# Mutating an antibody Fv against a bacterial phosphotyrosine protein phosphatase

The surface this antibody covers is a stretch of helix on a bacterial phosphotyrosine protein phosphatase, along with the neighbouring loops and the edge of a second helix. It mixes aromatic and aliphatic side chains with amides and acids. All structures and binding effects here are computed, not measured.

Target sequence: MFVCSHNRARSPTAAWVFAQLPDTETKSAGLSEYAVNRLTPELIAWAEVVFVMERAQKSKLIKLFGTMAAGKRIVVLGVRDEYECMDPGLISLLEAKSAPWRPPPRTA

Starting Fv: VH: QVQLQQSGPGLVKPSQTLSLTCTVAGGSVSSGNYYWSWIRQPAGKGLEWIGRILNPGTTNYNPSLKSRVTISVDTSKNQFSLRLSSVTAEDTAVYYCARSPALKGRVPNGMDVWGKGTTVTVSS VL: AIRMTQSPSSLSASVGDRVTITCQASQDIHMPLNWYQQKPGKAPKLLIYVAKNLQTGVPSRFSGSGFGTDFTFTISSLQPEDIATYYCQQVFPLPFTFGQGTKLEIK

The two are predicted to dock like this:
Amino acid sequence: MFVCSHNRARSPTAAWVFAQLPDTETKSAGLSEYAVNRLTPELIAWAEVVFVMERAQKSKLIKLFGTMAAGKRIVVLGVRDEYECMDPGLISLLEAKSAPWRPPPRTA
Amino acid sequence: QVQLQQSGPGLVKPSQTLSLTCTVAGGSVSSGNYYWSWIRQPAGKGLEWIGRILNPGTTNYNPSLKSRVTISVDTSKNQFSLRLSSVTAEDTAVYYCARSPALKGRVPNGMDVWGKGTTVTVSS
Amino acid sequence: AIRMTQSPSSLSASVGDRVTITCQASQDIHMPLNWYQQKPGKAPKLLIYVAKNLQTGVPSRFSGSGFGTDFTFTISSLQPEDIATYYCQQVFPLPFTFGQGTKLEIK
């Protein structure tokens, strides 16, 4: 599960990058009320790992979803909001930042 | 520079297995830099994505064809292949092989090189 | 699977006309959408990738735009060699799916 604020650039691009791996299912959402796809309790429950782009998003996710977010593995990728969706620079950055977390050939 | 050269029979009997091969010229099928794809087009109709392969452990198939499709690579011949089992008249189409860049950061997934197509007729 | 619906299915236009073709996804795909041109008896040719980026060697009269579910392909000034069928393709999520095509003819 990939999460950013508005679900317009960082989280959808990250979901696309990871969906290129075998046996890996990805989804993306945003924390803002204006997000294209707003994060829900169902999406959190579905995810084995939740990736956020910035530390502030981790804090907001925990504040909004409390017990649901407690005990979930939440990882901060450290990707700033300075790219358009599917920007080649963003794709390259997400590949590099996500490499240690890429699962083996199994569904995520 | 890179070219995809298609080969395989143009006529297949119902219930048999369709087998097509695509030879990569001017590149390597095993570089890990490209997905190798199969697409088909029934006469006068649209395009259908069949599936793709990056390497032997990494394949994706269209669920509409799921149990009937196998895509494989032969690195010694620099080829990738399509097997479609239990064919019917509905499998009559032009079959294309194509490549798309795998993730190397800056290159989006477009099918940038295509074979010229193989017309396959399923008929008694 | 995501259904891609193109409009119109066929189109006649004069040389020099502005041509617009639309593609609608059955659910939000954000941006990874490609446009292909296919001439009779030939393989498809990639024109546009990621909604708006021209493939190398493609004339600047071709353009694309869109985000989410609604995408637009435009030929700013139709040329005789642009007679073809045009397909959109979404490339996220799997399986990849094409629109049904838009046949473009000169009137």

Binder residues carry H: or L: for the heavy or light chain, and target residues have no prefix. Numbering is sequential along each chain, not by an antibody scheme. Each trial is compared with the working design, the best so far.

## The helix face around W16

Trial 1 combines P to I at H:108, P to K at L:32 and F to Y at L:92. Predicted binding goes down. Beforehand, L:P32 rests on W16, H:P108 grazes it, and L:F92 lies against A15, W16 and A19. The variant has no reliable pose. Adding a charge and a hydroxyl to this nonpolar patch may hurt, but the mutations cannot be separated.

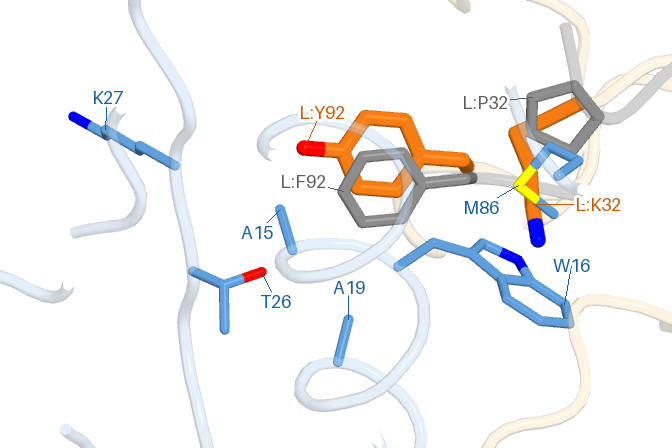
F to Y at L:92 and P to K at L:32 near A15, W16, A19 and M86, overlaid on the earlier pose, with old side chains gray, new ones orange and target residues blue. Dashes in these pictures mark polar contacts in a single prediction; the description keeps to bonds found in a majority of the models.

Under trial 2, L to I at H:103 plus V to E at L:91, predicted affinity moves downward. Originally H:L103, in CDR-H3, contacts W16, V17, Q20 and E95, while the backbone of L:V91 hydrogen bonds to W16. Again the variant cannot be placed with confidence, and either mutation could be responsible.

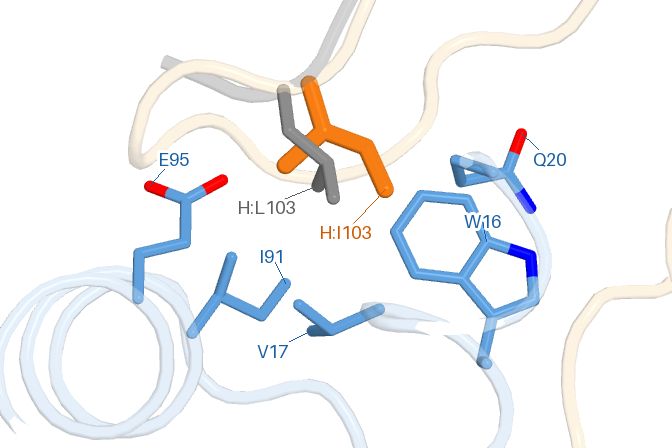
L to I at H:103, with W16, V17, Q20 and E95.

## CDR-L1 and its neighbours

Trial 3 changes D to I at L:28. The modelled hold on the target is much tighter. The aspartate only brushes V36, whereas isoleucine packs against it, so a hydrocarbon partner probably suits this valine better than a carboxylate does. L:I28 joins the working design.

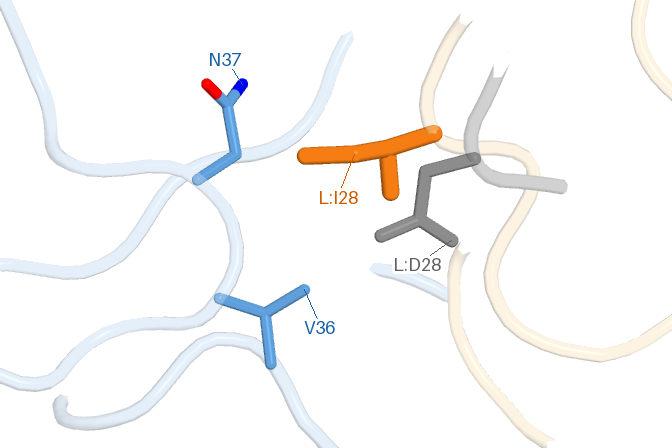
D to I at L:28, beside V36 and N37.

When trial 4 introduces H to L at L:30, predicted binding declines sharply. The histidine hydrogen bonds to both the backbone and side chain of N7 and stacks against N7 and P12. Leucine's side chain cannot hydrogen bond, and no dependable pose emerges.

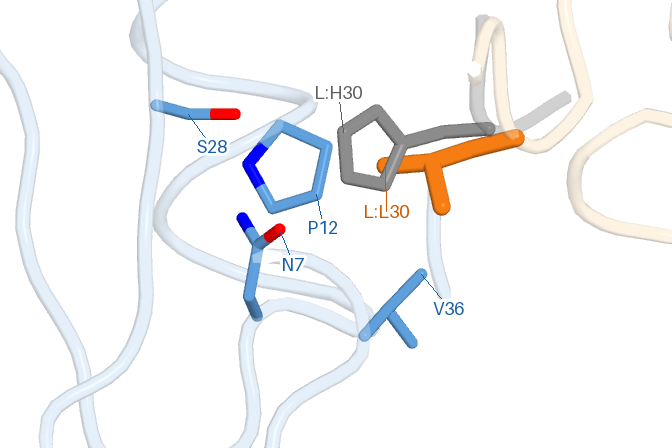
H to L at L:30, among N7, P12, S28 and V36.

In this model, trial 5, H to K at L:30, appears to leave the binder far worse at binding. The pose is again uncertain. Lysine can donate hydrogen bonds, but its flexible, charged chain is presumably a poor substitute for a flat ring against N7 and P12. L:H30 stays.

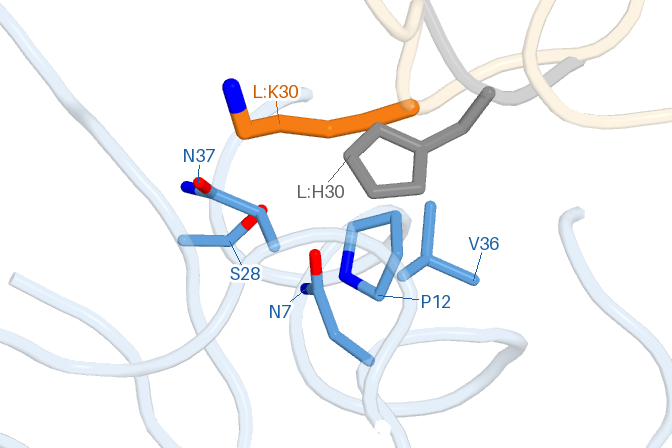
H to K at L:30, near N7, P12, V36 and N37.

Trial 6 brings T to Y at H:58, H to W at L:30 and P to I at L:32. Computed binding goes up. H:T58 has no stable contact at this stage, while tyrosine reaches the backbone of Q20 and L21 with hydrogen bonds and leans on L21 and P22. L:W30 preserves the histidine's contacts, consistent with both rings carrying an NH. L:I32 touches W16 as well as M86, where the proline now meets only M86. All three are carried forward and share the credit.

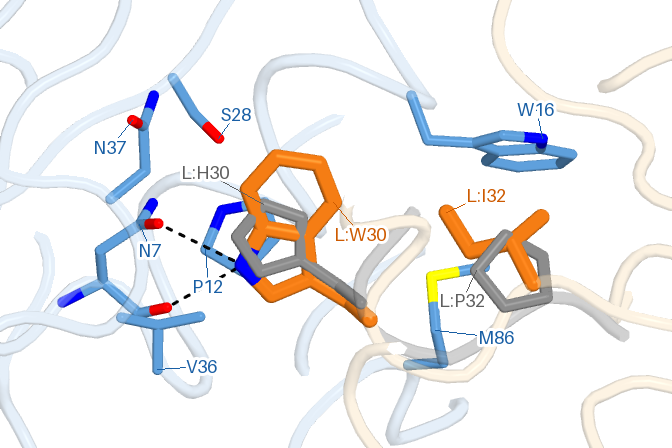
H to W at L:30 and P to I at L:32, with N7, P12, W16 and M86.

Under trial 7, Y to T at H:58, W to F at L:30 and I to P at L:32, expected affinity moves steeply downward. The two reversions give up the contacts at Q20 to P22 and loosen those with W16 and M86. L:F30 packs against N7, P12 and V36 but makes no hydrogen bonds. That hints that a ring alone is insufficient, although the reversions cloud the comparison.

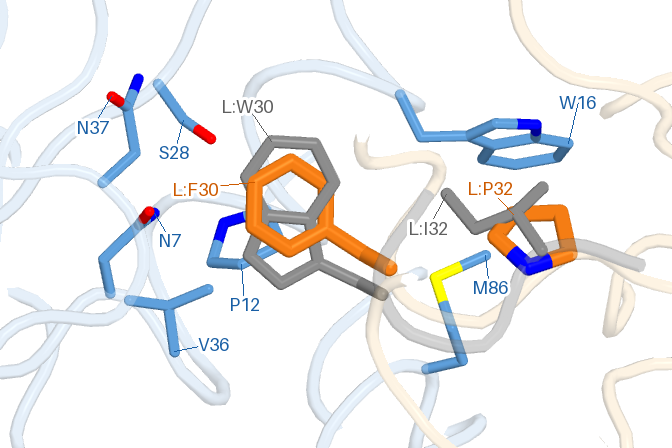
W to F at L:30 and I to P at L:32, with N7, P12, W16, V36 and M86.

## Around Q20, A19 and N7

Trial 8 changes Y to T at H:35 and F to G at L:92. The predicted hold is looser. H:35 loses its light touch on Q20, glycine leaves A15, W16 and A19 without their aromatic partner, and framework residue L:F67 comes off C85. The missing phenyl ring is a likely cause, though it is not isolated.

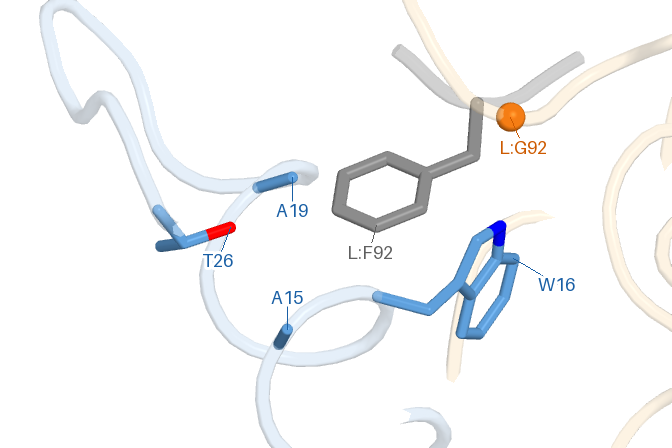
F to G at L:92, opposite A15, W16 and A19.

When trial 9 puts W to N at L:30 into the working design, modelled binding declines greatly. No trustworthy pose remains. Asparagine has an NH but lacks the broad face that tryptophan lays on N7 and P12. Taken together, the variants at L:30 suggest a need for both a ring and a hydrogen bond donor.

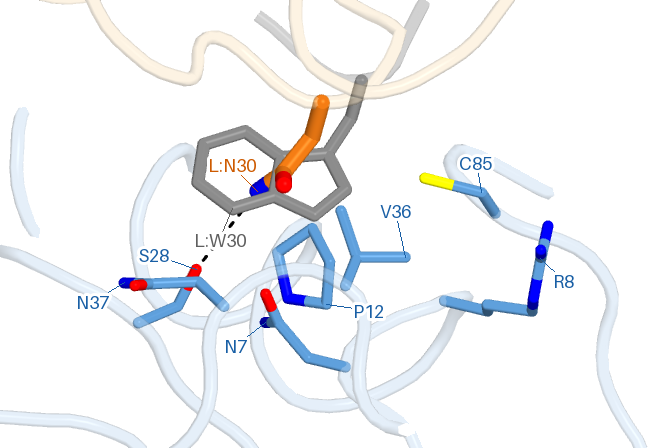
W to N at L:30, near N7, R8, P12 and V36.

In this model, trial 10, R to K at H:52, appears to leave the binder better at binding. The arginine, hydrogen bonded to Q20 in the starting design, only skims it by now, and lysine makes no persistent contact. The contacts do not explain the gain. H:K52 is kept.

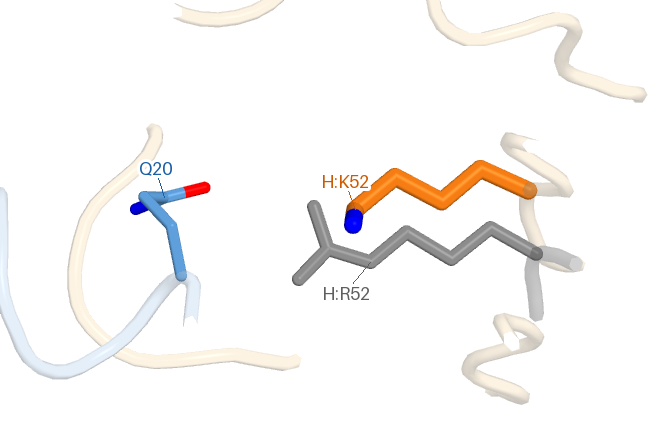
R to K at H:52, near Q20.

## The CDR3 loops, from W16 to E95

Trial 11 is V to H at L:91. Predicted binding goes down. Both residues sit at the fringe of W16, but H:L103 loses its packing with W16 and E95. The cost may therefore be indirect, with the larger side chain disturbing CDR-H3.

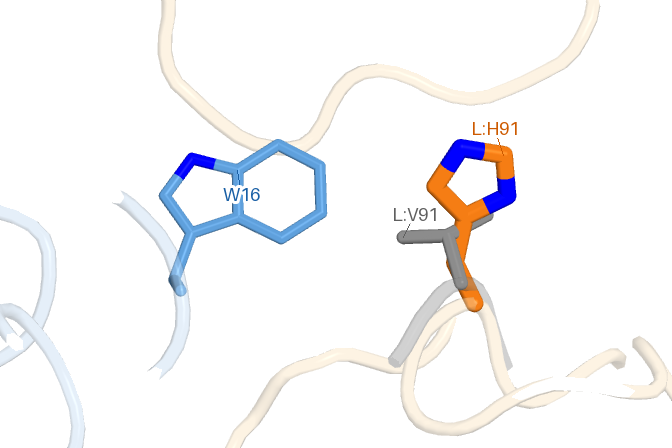
V to H at L:91, beside W16.

Under trial 12, K to R at H:104, V to I at H:107 and F to V at L:92, computed affinity moves far downward. H:R104 retains the backbone hydrogen bond to E95 and adds contact with P105. H:I107 settles on P88, one of several residues the valine skirts. However, L:V92 fails to hold A15, W16 and A19, and H:L103 slips off E95. These losses seem to outweigh the additions.

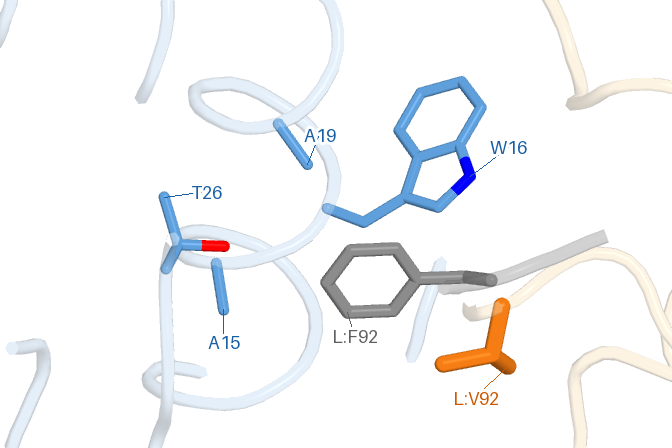
F to V at L:92, facing A15, W16 and A19.

Trial 13 changes Y to L at H:58 and L to K at H:103. The expected hold is looser. Leucine at H:58 still meets P22, but H:K103 gives up the packing on W16 and Q20 and only grazes E95, with no salt bridge. H:K104 also trades its backbone hydrogen bond to E95 for simple packing. A charged tip probably fits poorly where leucine lies against W16.

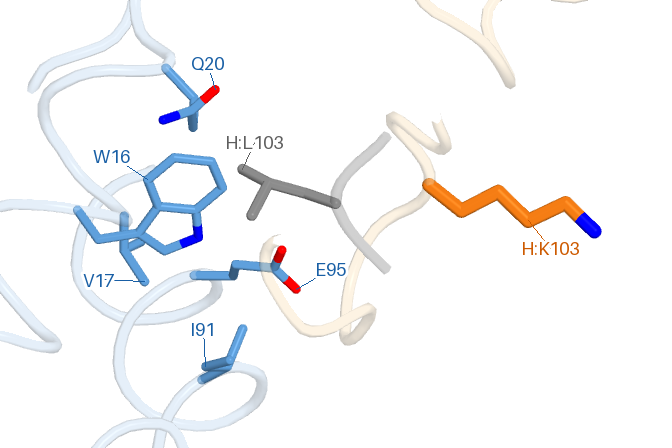
L to K at H:103, with W16, V17, Q20 and E95.

When trial 14 introduces P to Y at H:108, V to L at L:91 and F to V at L:92, predicted binding declines markedly. H:P108 nestles against W16 and M86, whereas tyrosine just brushes W16, and L:V92 retains only a faint contact with A19. The H:Y35 hydrogen bond to Q20 and the L:F67 contact with C85 also go. New hydrogen bonds, from the L:L91 backbone to W16 and from H:Y58 to the backbone of P104, apparently cannot compensate.

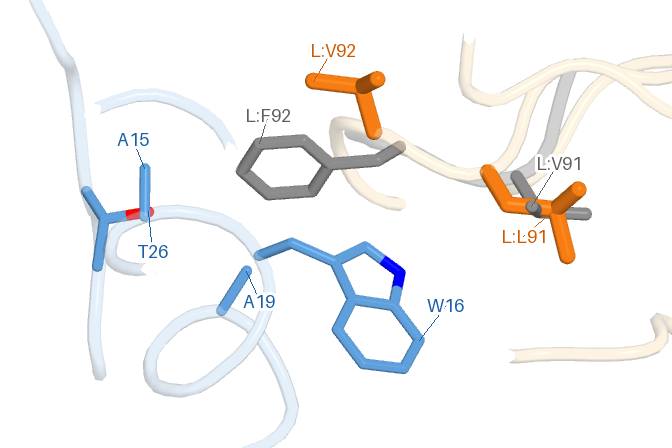
F to V at L:92 and V to L at L:91, with A15, W16 and A19.

In this model, trial 15, Y to F at H:35, V to I at L:50 and F to S at L:92, appears to leave the binder much worse at binding. L:I50 contacts M86 just as valine does. H:F35 lacks the hydroxyl to hydrogen bond with Q20, little L:S92 hardly reaches W16, and L:F67 again leaves C85. Both the lost hydroxyl and the lost ring could contribute.

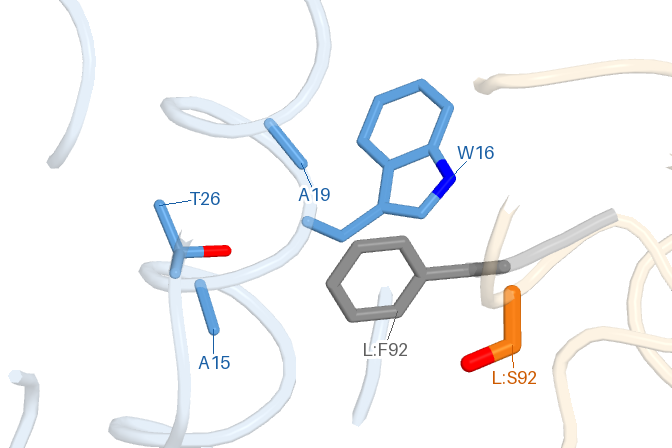
F to S at L:92, opposite A15, W16 and A19.

Trial 16 pairs V to G at H:107 with V to H at L:91. Modelled binding goes up. H:V107 makes glancing contacts with W16, M86, P88 and I91, and glycine keeps only those with W16 and I91. L:H91 remains marginal at W16, and L:I32 loses its packing there, so no new contact explains the result. Since L:H91 alone is unfavorable in trial 11, glycine makes the difference in this background, perhaps by giving the histidine room or letting CDR-H3 relax. Both enter the working design.

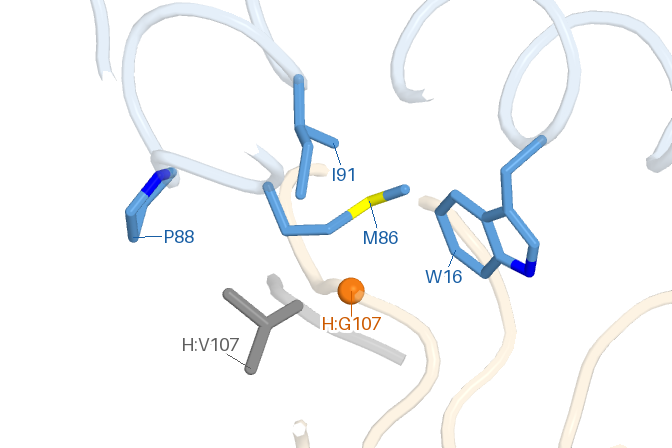
V to G at H:107, near W16, M86, P88 and I91.

Under trial 17, L to I at H:103 alone, predicted affinity moves downward. Leucine spans W16, V17, Q20 and E95, while isoleucine holds none of them consistently, and H:K104 swaps its backbone hydrogen bond to E95 for packing. The two residues are about equally hydrophobic, so shape is the likely issue: isoleucine branches closer to the backbone.

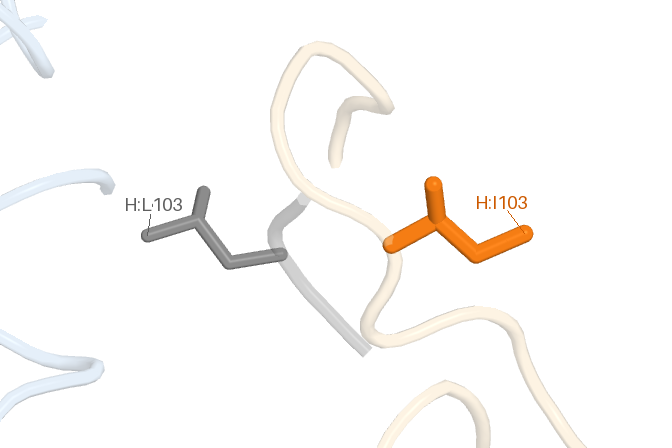
L to I at H:103, with the old binder overlaid on the new pose and no target residue close enough to draw.

Trial 18 changes Y to T at H:35 and L to K at H:103. The computed hold is looser. Threonine loses the hydrogen bond to Q20, and lysine keeps none of the leucine's contacts. H:K104 again packs against E95 instead of hydrogen bonding, and L:F67 leaves V36. Neither mutation is kept.

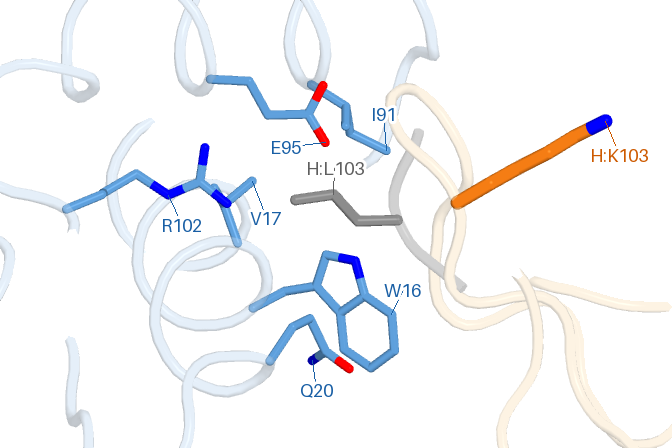
L to K at H:103, with W16, V17, Q20, E95 and R102.

## The resulting interface

The best design is the one from trial 16, predicted to bind far better than the start and with a confidently modelled interface. Its new residues are H:K52, H:Y58, H:G107, L:I28, L:W30, L:I32 and L:H91.

Final Fv: VH: QVQLQQSGPGLVKPSQTLSLTCTVAGGSVSSGNYYWSWIRQPAGKGLEWIGKILNPGYTNYNPSLKSRVTISVDTSKNQFSLRLSSVTAEDTAVYYCARSPALKGRGPNGMDVWGKGTTVTVSS VL: AIRMTQSPSSLSASVGDRVTITCQASQIIWMILNWYQQKPGKAPKLLIYVAKNLQTGVPSRFSGSGFGTDFTFTISSLQPEDIATYYCQQHFPLPFTFGQGTKLEIK

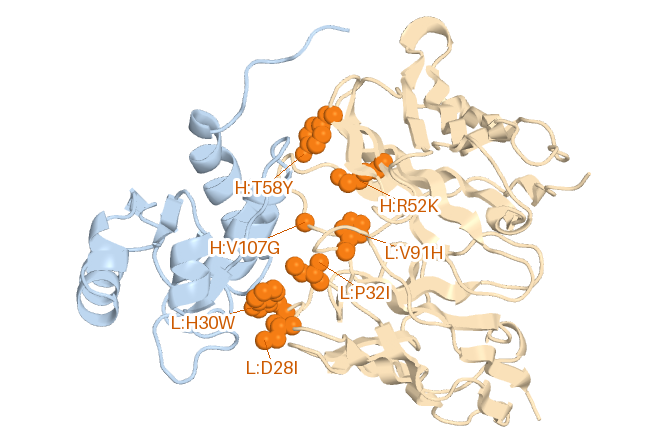
The final complex, with the target pale blue, the binder pale orange and side chains that differ from the start as orange spheres.

## What this target wants

The predictions favor nonpolar cover around W16: leucine at H:103, proline at H:108 and phenylalanine at L:92, although the last two are only ever changed alongside other mutations. At N7 and P12 they favor a ring with an NH at L:30, either tryptophan or histidine. V36 suits a hydrophobic partner at L:28, where isoleucine gives the largest gain from a single mutation.

Around that core, the favored design has tyrosines at H:35 and H:58 hydrogen bonding to Q20 and L21, and the backbone of H:K104 and H:G105 engaging E95. L:M31, L:I32 and L:V50 cover C85 and M86, L:F67 rests on R8 and V36, and L:K52 forms a salt bridge with E84. Lysine is preferred to arginine at H:52, for reasons the contacts leave open.

The predictions argue against ringless side chains at L:30, small ones at L:92, isoleucine or lysine at H:103, and histidine at L:91 unless glycine at H:107 accompanies it.